A leucine on the outer face of a helix, with a second leucine beside it, is the most distinctive residue of this site on a type 1 glutamine amidotransferase from Hydrogenophaga. A loop containing proline and glycine leads into that helix. The binder is a minibinder of 64 residues.

Target sequence: AVLGGAWSANDDRPTLRQAEALILEADALGIPVIGHCLGGQLMARAFGGRVERLPKPEVGWWPITRTDSLAAREWLGEAEQATVYQWHQDNFVELPPGAELLASSSTCAHQAFALRQHLAMQFHIEITPAKIELWMEEPGHAYPVNVLLHRDSVQDPASMHAATQRHQSGSQAMADRIYRVWRSRWPG

Starting design: GRRWRRVRARPLDGETREVEMPEPIVRQLKRTVEEDYDFKFLDDDDDDVVDLEIKKPRPGGRPR

This is the structural model for those sequences.
């Protein structure tokens, strides 16, 4: 997100279209793909869904609610809610045909979907406290203004620091689970 | 360890809001406002407070 984070999945850029082609190739070969944020949006586009900009950004540590499906429990765990790190305004607002919704948040109805062996997520399981500091301080983004304009979906810096301390270990545990499931799905 | 500033924002149709931001983020706010938003910084009486008026929000975004 920090490097190239100013790009939208819908931008007319060859590297984004090349990523979509690789996603389609992996699918044809039965290779499981995990996508986070932009990656998940590219997966949605590649498989026939649609990405659009939401009315307000979602930034910081926010709860997601898991659906009751077996796929959601397998990928995301048994807990019905988890707090995850967000940094986005675009979302896969229309899921690909055949995709199964796995989670939602109050700002963003489509937080994760499964399709065949693949998992797409809007949130960032790969986040660390160091990355959060870098992202907050990266020049050229609208975070400081959005803190002022979107109180209900953009977490201010003090709250974000406190929430990072509370939630980073749970986020890491979710990441460990997701990568374990992903590895188990490689063709054998 | 970083110096923190209180940022007081006066929106067009809501309540005045205060949030704390570290100094590097305040610098970004000032830079971003000049480029992408219809904000007006007000003079403040306190070195620890950044005071601004939101006149006409234009959501920040990546170039498209």
């Amino acid at each position: 997100a920090v490097l190239g984070g100013a790009w939208s999945a819908n931008d007319d850029r060859p590297t984004l279209r090349q990523a979509e082609a690789l996603i389609l190739e992996a699918d044809a070969l039965g290779i499981p793909v995990i996508g986070h944020c932009l990656g998940g949006q590219l997966m949605a586009r590649a498989f026939g869904g649609r990405v659009e900009r939401l009315p307000k950004p979602e930034v910081g540590w926010w709860p997601i609610t898991r659906t009751d499906s077996l796929a959601a429990r397998e990928w995301l765990g048994e807990a019905e809610q988890a707090t995850v790190y967000q940094w986005h305004q675009d979302n896969f607002v229309e899921l690909p045909p055949g995709a199964e919704l796995l989670a939602s948040s109050s700002t963003c109805a489509h937080q994760a979907f499964a399709l065949r062996q693949h998992l797409a997520m809007q949130f960032h399981i790969e986040i660390t406290p160091a990355k959060i500091e870098l992202w907050m301080e990266e020049p050229g983004h609208a975070y400081p203004v959005n803190v002022l304009l979107h109180r209900d979906s953009v977490q201010d810096p003090a709250s974000m620091h406190a929430a990072t301390q509370r939630h980073q270990s749970g986020s890491q545990a979710m990441a460990d689970r997701i990568y374990r499931v992903w590895r188990s799905r490689w063709p054998g | 360890g970083r110096r923190w500033r209180r940022v007081r924002a006066r929106p067009l149709d809501g309540e005045t809001r205060e949030v704390e931001m570290p100094e590097p983020i305040v610098r970004q706010l000032k830079r971003t406002v000049e480029e992408d938003y219809d904000f007006k910084f007000l003079d403040d009486d306190d070195d620890d407070v950044v005071d601004l008026e939101i006149k006409k929000p234009r959501p920040g975004g990546r170039p498209r």

All structures and outcomes here are computed, and none has been checked by experiment. Each trial mutates the working design, meaning the best one so far, and is compared with it. Mutations always refer to the binder.

## Trial 1: T32V+V33L

With T32V+V33L, predicted affinity rises. The starting design cannot be placed reliably on the target, so there are no earlier contacts to compare. Now V32, in the binder's helix, rests against target A142 and V145, and its neighbour L33 also meets V145. Removing a hydroxyl and lengthening a nonpolar side chain plausibly suit this hydrophobic patch, though neither mutation is tested alone. Both are kept.

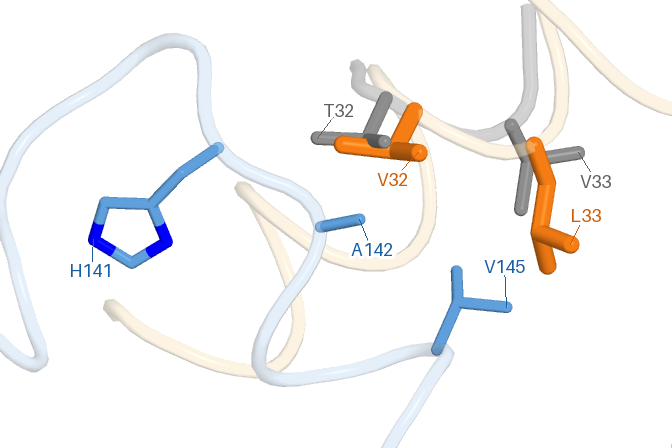
T32V+V33L beside target H141, A142 and V145, with old side chains in gray, new ones in orange and target residues in blue. These views use one predicted model apiece and draw its polar contacts as dashes; the text follows the consensus of the predictions, so the two can differ.

## Trial 2: E20K+Q28L+R31K

E20K+Q28L+R31K scores below the working design. In the binder's helix, Q28 lies against target P139 and P144 and hydrogen-bonds to the H141 backbone. Leucine keeps those neighbours but cannot form the bond. Binder position 31 loses a faint contact with target P139, while position 20 still grazes target P157. Elsewhere, binder R2, W4 and I25 lose their respective contacts with target E137, H161 and M136, so the branched leucine may be nudging the interface out of place.

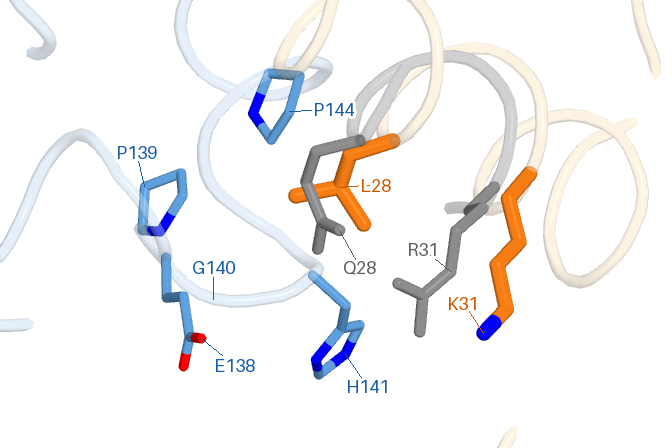
Q28L+R31K with target E138, P139, G140, H141 and P144.

## Trial 3: P11V+E18D+R58K

The predicted effect of P11V+E18D+R58K is positive. Valine, like the proline it replaces in the binder's first strand, leans on target L149. Binder positions 18 and 58 make no lasting target contact before or after, but binder R17 gains one with target L148. Valine favors strands and restores the backbone NH that proline lacks, which may steady the sheet. The three mutations are carried forward together.

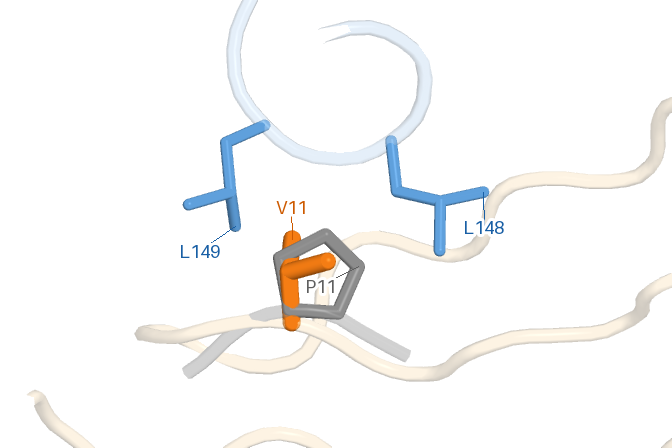
P11V next to target L148 and L149.

## Trial 4: V11R+V19I

Predicted affinity falls with V11R+V19I. Binder R11 stays against target L149 and adds a hydrogen bond to its backbone. In the binder's second strand, V19 touches target V147 and D156, whereas I19 touches V147 and L148. Meanwhile binder R17 loses its hydrogen bond to the target L148 backbone. The larger side chains may disturb how the sheet sits, at a cost the new bond does not repay.

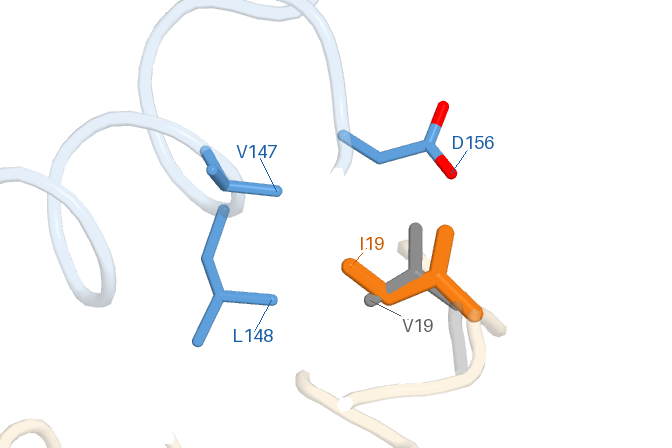
V19I among target V147, L148 and D156.

## Trial 5: E20K+R64E

E20K+R64E leaves predicted affinity about level and is not kept. Binder position 20 brushes target P157 before and after, with lysine also nearing A158. At the binder's C-terminus, both arginine and glutamate only skim the target around R53, A142 and N146. Such glancing contacts probably explain why reversing both charges matters so little.

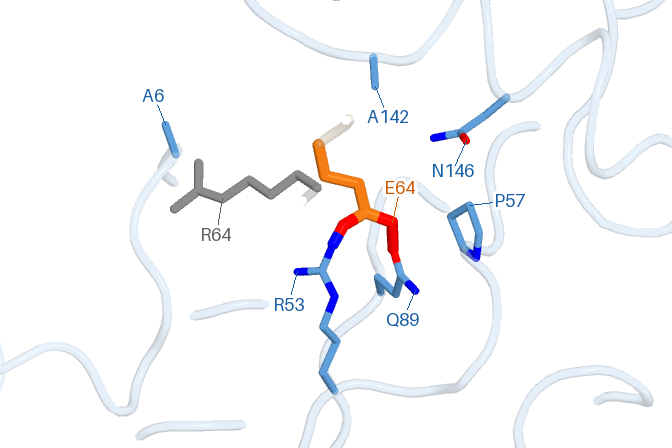
R64E with target A6, R53, P57, Q89, A142 and N146.

## Trial 6: E20P+G61S

E20P+G61S scores above the working design and replaces it. Proline, in the binder's second strand, grazes target P157 just as glutamate does, and binder loop position 61 stays clear of the target. The changes lie nearby: binder V19 gains target L148, and the backbone of binder P63 hydrogen-bonds to target R53, although binder I54 loses target L149. Both mutations restrict backbone motion, which may help position their neighbours.

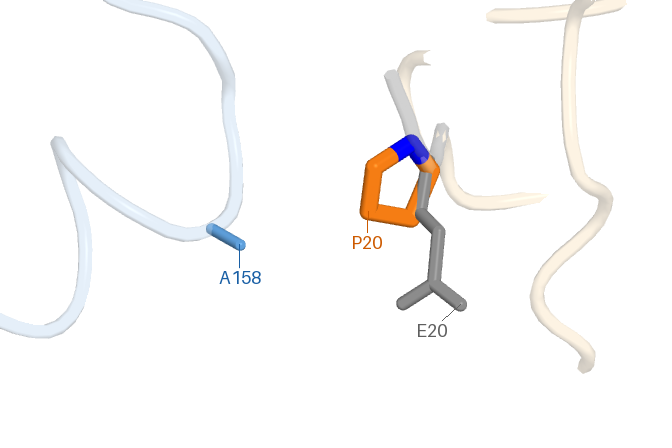
E20P near target A158.

## Trial 7: V7M+L29V

For V7M+L29V, the predicted effect is negative. In the binder's first strand, position 7 meets target L148 with either side chain. In its helix, L29 spans target P144, V145 and L148, but the shorter valine reaches only P144. Among other shifts, binder M21 loses target P144, and binder R62 approaches the similarly charged target R53. A poorly filled hydrophobic centre is a likely cause, though the methionine may contribute.

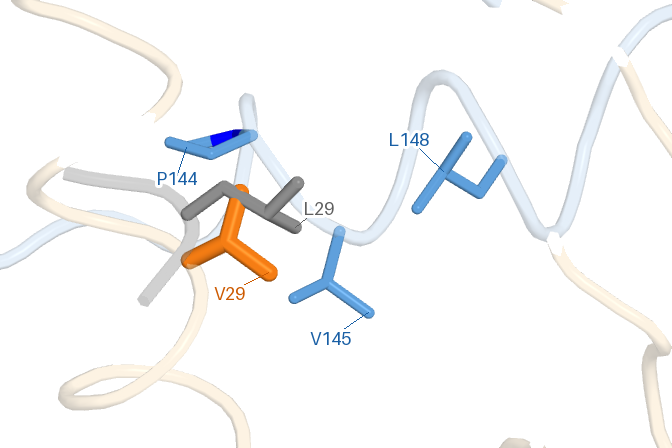
L29V facing target P144, V145 and L148.

## Trial 8: Q28Y+R64K

Q28Y+R64K scores far below the working design. Binder Q28 hydrogen-bonds to the backbone of target E138 and H141; tyrosine instead lies against E138, P139, G140 and P144 without those bonds. Binder R64 bonds to the target G5 backbone, while lysine makes only faint contacts, and binder M21 loses target P157. An aromatic ring may be too bulky beside this target loop, although the paired mutation leaves that uncertain.

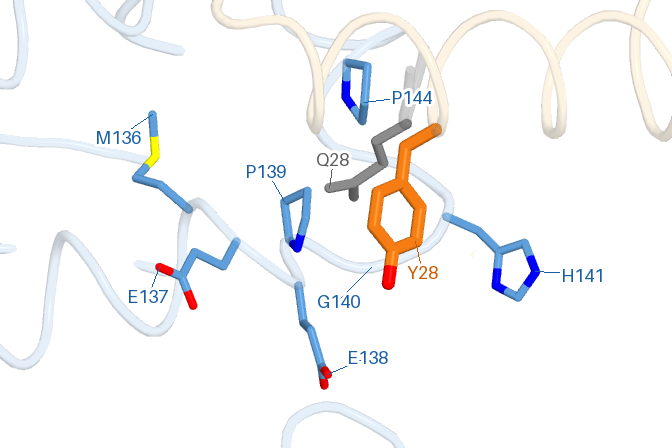
Q28Y alongside target M136 through H141, and P144.

## Trial 9: R2P+P57L

Predicted affinity rises with R2P+P57L, and both mutations join the working design. Near the binder's N-terminus, R2 forms salt bridges with target E133 and E137, which proline gives up. Position 57, in the binder's fourth strand, has no stable target contact either way, but I54 in that strand regains target L149. Removing a strand proline may improve the packing there, and exposed salt bridges often contribute little because water competes for the charges.

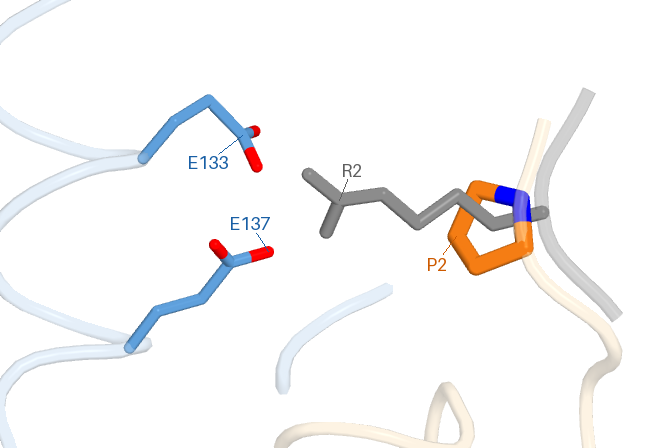
R2P with target E133 and E137.

## Trial 10: W4F+R17S

W4F+R17S has a negative predicted effect. In the binder's first strand, W4 covers target P157, A158 and H161, whereas the smaller phenylalanine holds no steady contact. In the second strand, S17 retains the arginine's packing and hydrogen bond at target L148 but loses target R151, shedding both a contact and a close like charge. Binder P24 also parts from target E137. Losing the broad tryptophan ring seems the likelier cause, though it is not isolated.

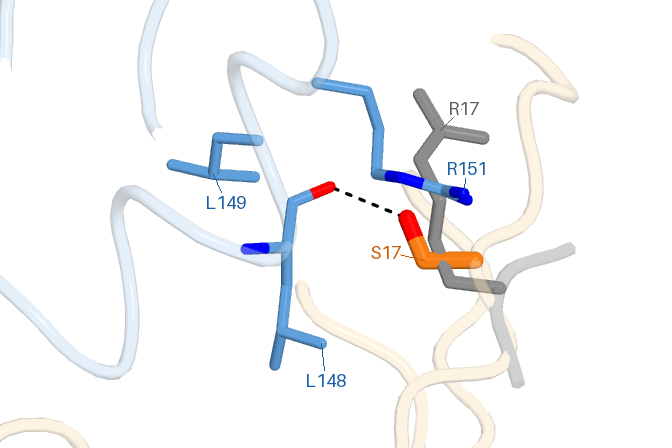
R17S beside target L148, L149 and R151.

## Trial 11: D36N+F39Y+L52F

With D36N+F39Y+L52F, predicted affinity falls. None of the original residues steadily contacts the target, and of the new ones only F52, in the binder's fourth strand, reaches it, at L148. Binder Q28 shifts its hydrogen bonding from the target backbone at H141 to M136, E137 and E138, while binder P24 loses target E137. The added bulk may displace the binder's helix, offsetting the new contact.

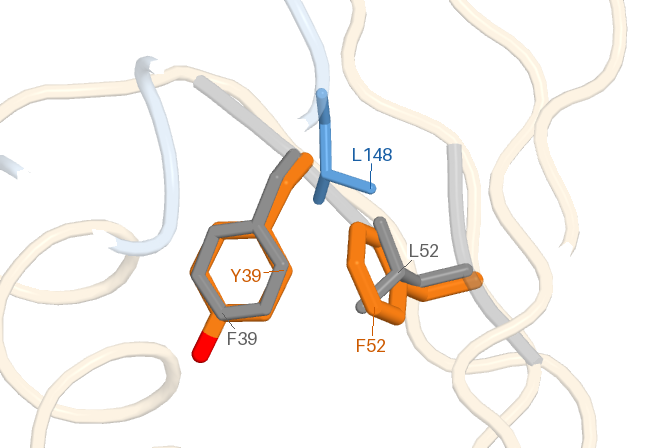
L52F+F39Y with target L148.

## Trial 12: Q28A+R31K+R64K

The predicted effect of Q28A+R31K+R64K is roughly neutral, so the working design stands. Binder A28 gives up the hydrogen bond to target H141 and only brushes E137, E138 and P144. Binder position 31 still grazes target P139, and K64 trades packing against target A6 and G140 for a bond to the A6 backbone. Since both lysines are tolerated here, the setbacks in trials 2 and 8 point more to awkward bulk at binder position 28 than to lost hydrogen bonds.

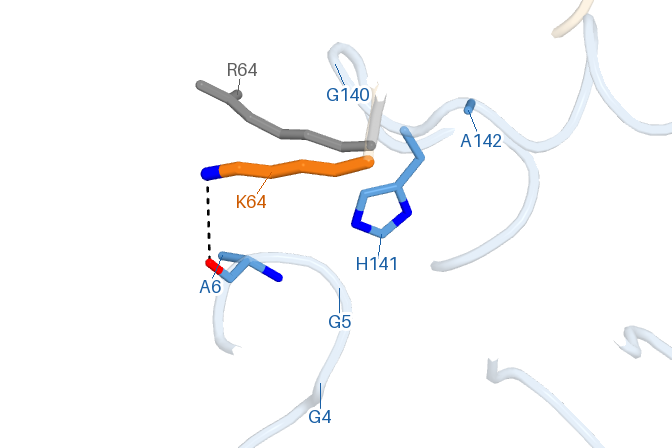
R64K between target G4, G5 and A6 and target G140, H141 and A142.

## Trial 13: D38E+D47P

D38E+D47P scores about level with the working design and is left behind. Binder position 38, in the third strand, and position 47, in a loop, form no lasting target contacts before or after. Binder Q28 exchanges contact with target P139 for a hydrogen bond to the E138 backbone, apparently without consequence.

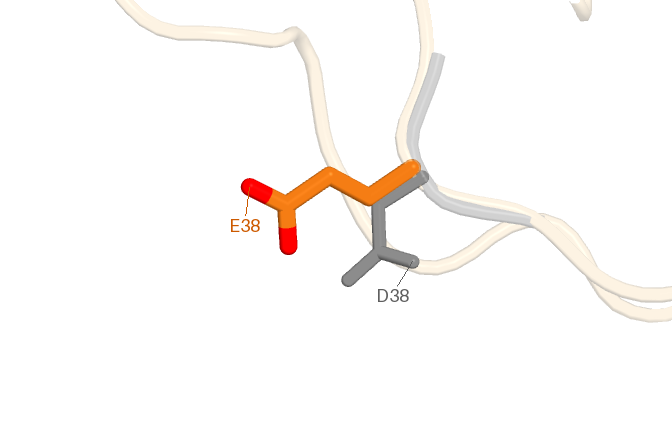
D38E, with no target residue close enough to be drawn.

## Trial 14: D43P+K56A

Predicted affinity hardly moves with D43P+K56A, and neither mutation is kept. Binder positions 43, in a loop, and 56, in the fourth strand, both remain off the interface. Binder V11 and L12 pick up target L148 and L149 respectively, and binder Q28 shifts as in trial 13. Extra contacts in a model need not bring a better prediction.

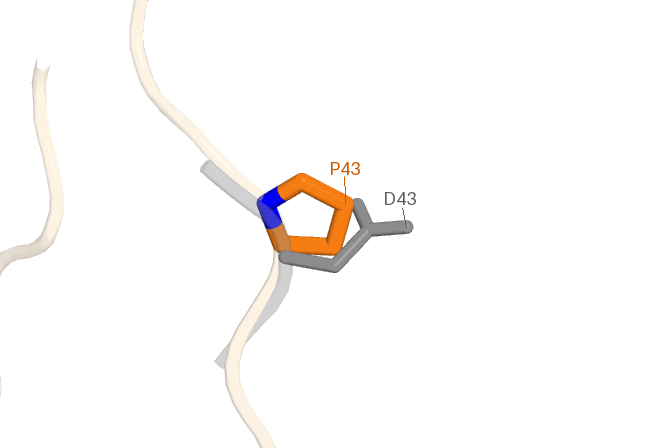
D43P, with no target residue near enough to appear.

## Trial 15: P24V+R64L

P24V+R64L scores below the working design. Early in the binder's helix, proline and valine both meet target E137. At the binder's tail, L64 swaps the arginine's packing against target A6 and G140 for glancing contacts. Binder M21 loses target P144, and the hydrogen bond from binder Q28 moves from target H141 to E137. Because position 64 tolerates other replacements, the proline may matter for setting the helix, but the leucine could also be responsible.

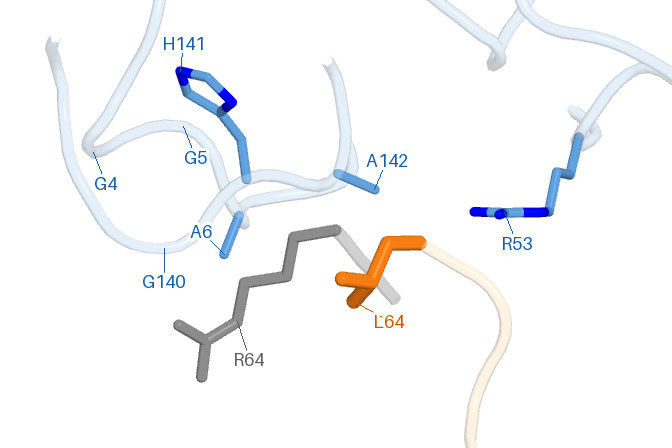
R64L near target G4, G5, A6, R53, G140, H141 and A142.

## The resulting design

The best design is the one from trial 9, which scores far above the start and has a confidently predicted interface. It carries R2P+P11V+E18D+E20P+T32V+V33L+P57L+R58K+G61S.

Final design: GPRWRRVRARVLDGETRDVPMPEPIVRQLKRVLEEDYDFKFLDDDDDDVVDLEIKKLKPGSRPR

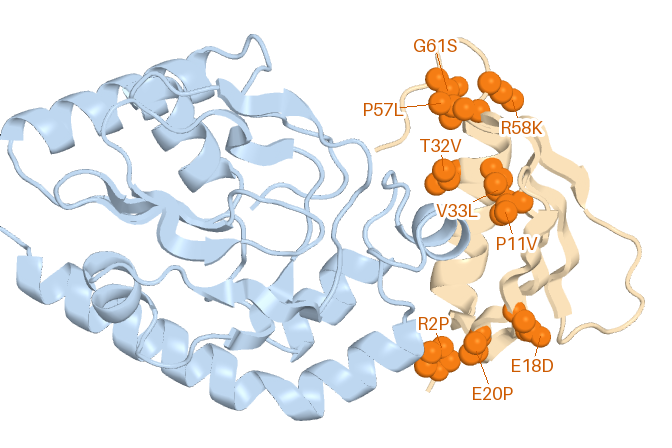
The whole final complex, with the target in pale blue, the binder in pale orange and side chains that differ from the start as orange spheres.

## What this target wants

The predictions favor nonpolar cover over target P144, V145, V147, L148 and L149. The binder's helix supplies it through aliphatic I25, L29, V32 and L33, and its strands through V7, A9, V11, V19, M21, Y37 and I54. At the edges, the large aromatic W4 of the binder covers target P157, A158 and H161, and binder R17 hydrogen-bonds to the target L148 backbone. Beside the target's E138 to H141 loop, binder position 28 appears to accept glutamine or a small alanine. Prolines at binder positions 20 and 24 may help hold the shape.

Every trial combines mutations, so the cautions are inferences. The predictions disfavor leucine or tyrosine at binder position 28, smaller side chains at 4 and 29, and added bulk at 11, 19 and 52. Peripheral charges seem to count for little; what the predictions favor is a close hydrophobic fit around the target's paired leucines and the valines beside them.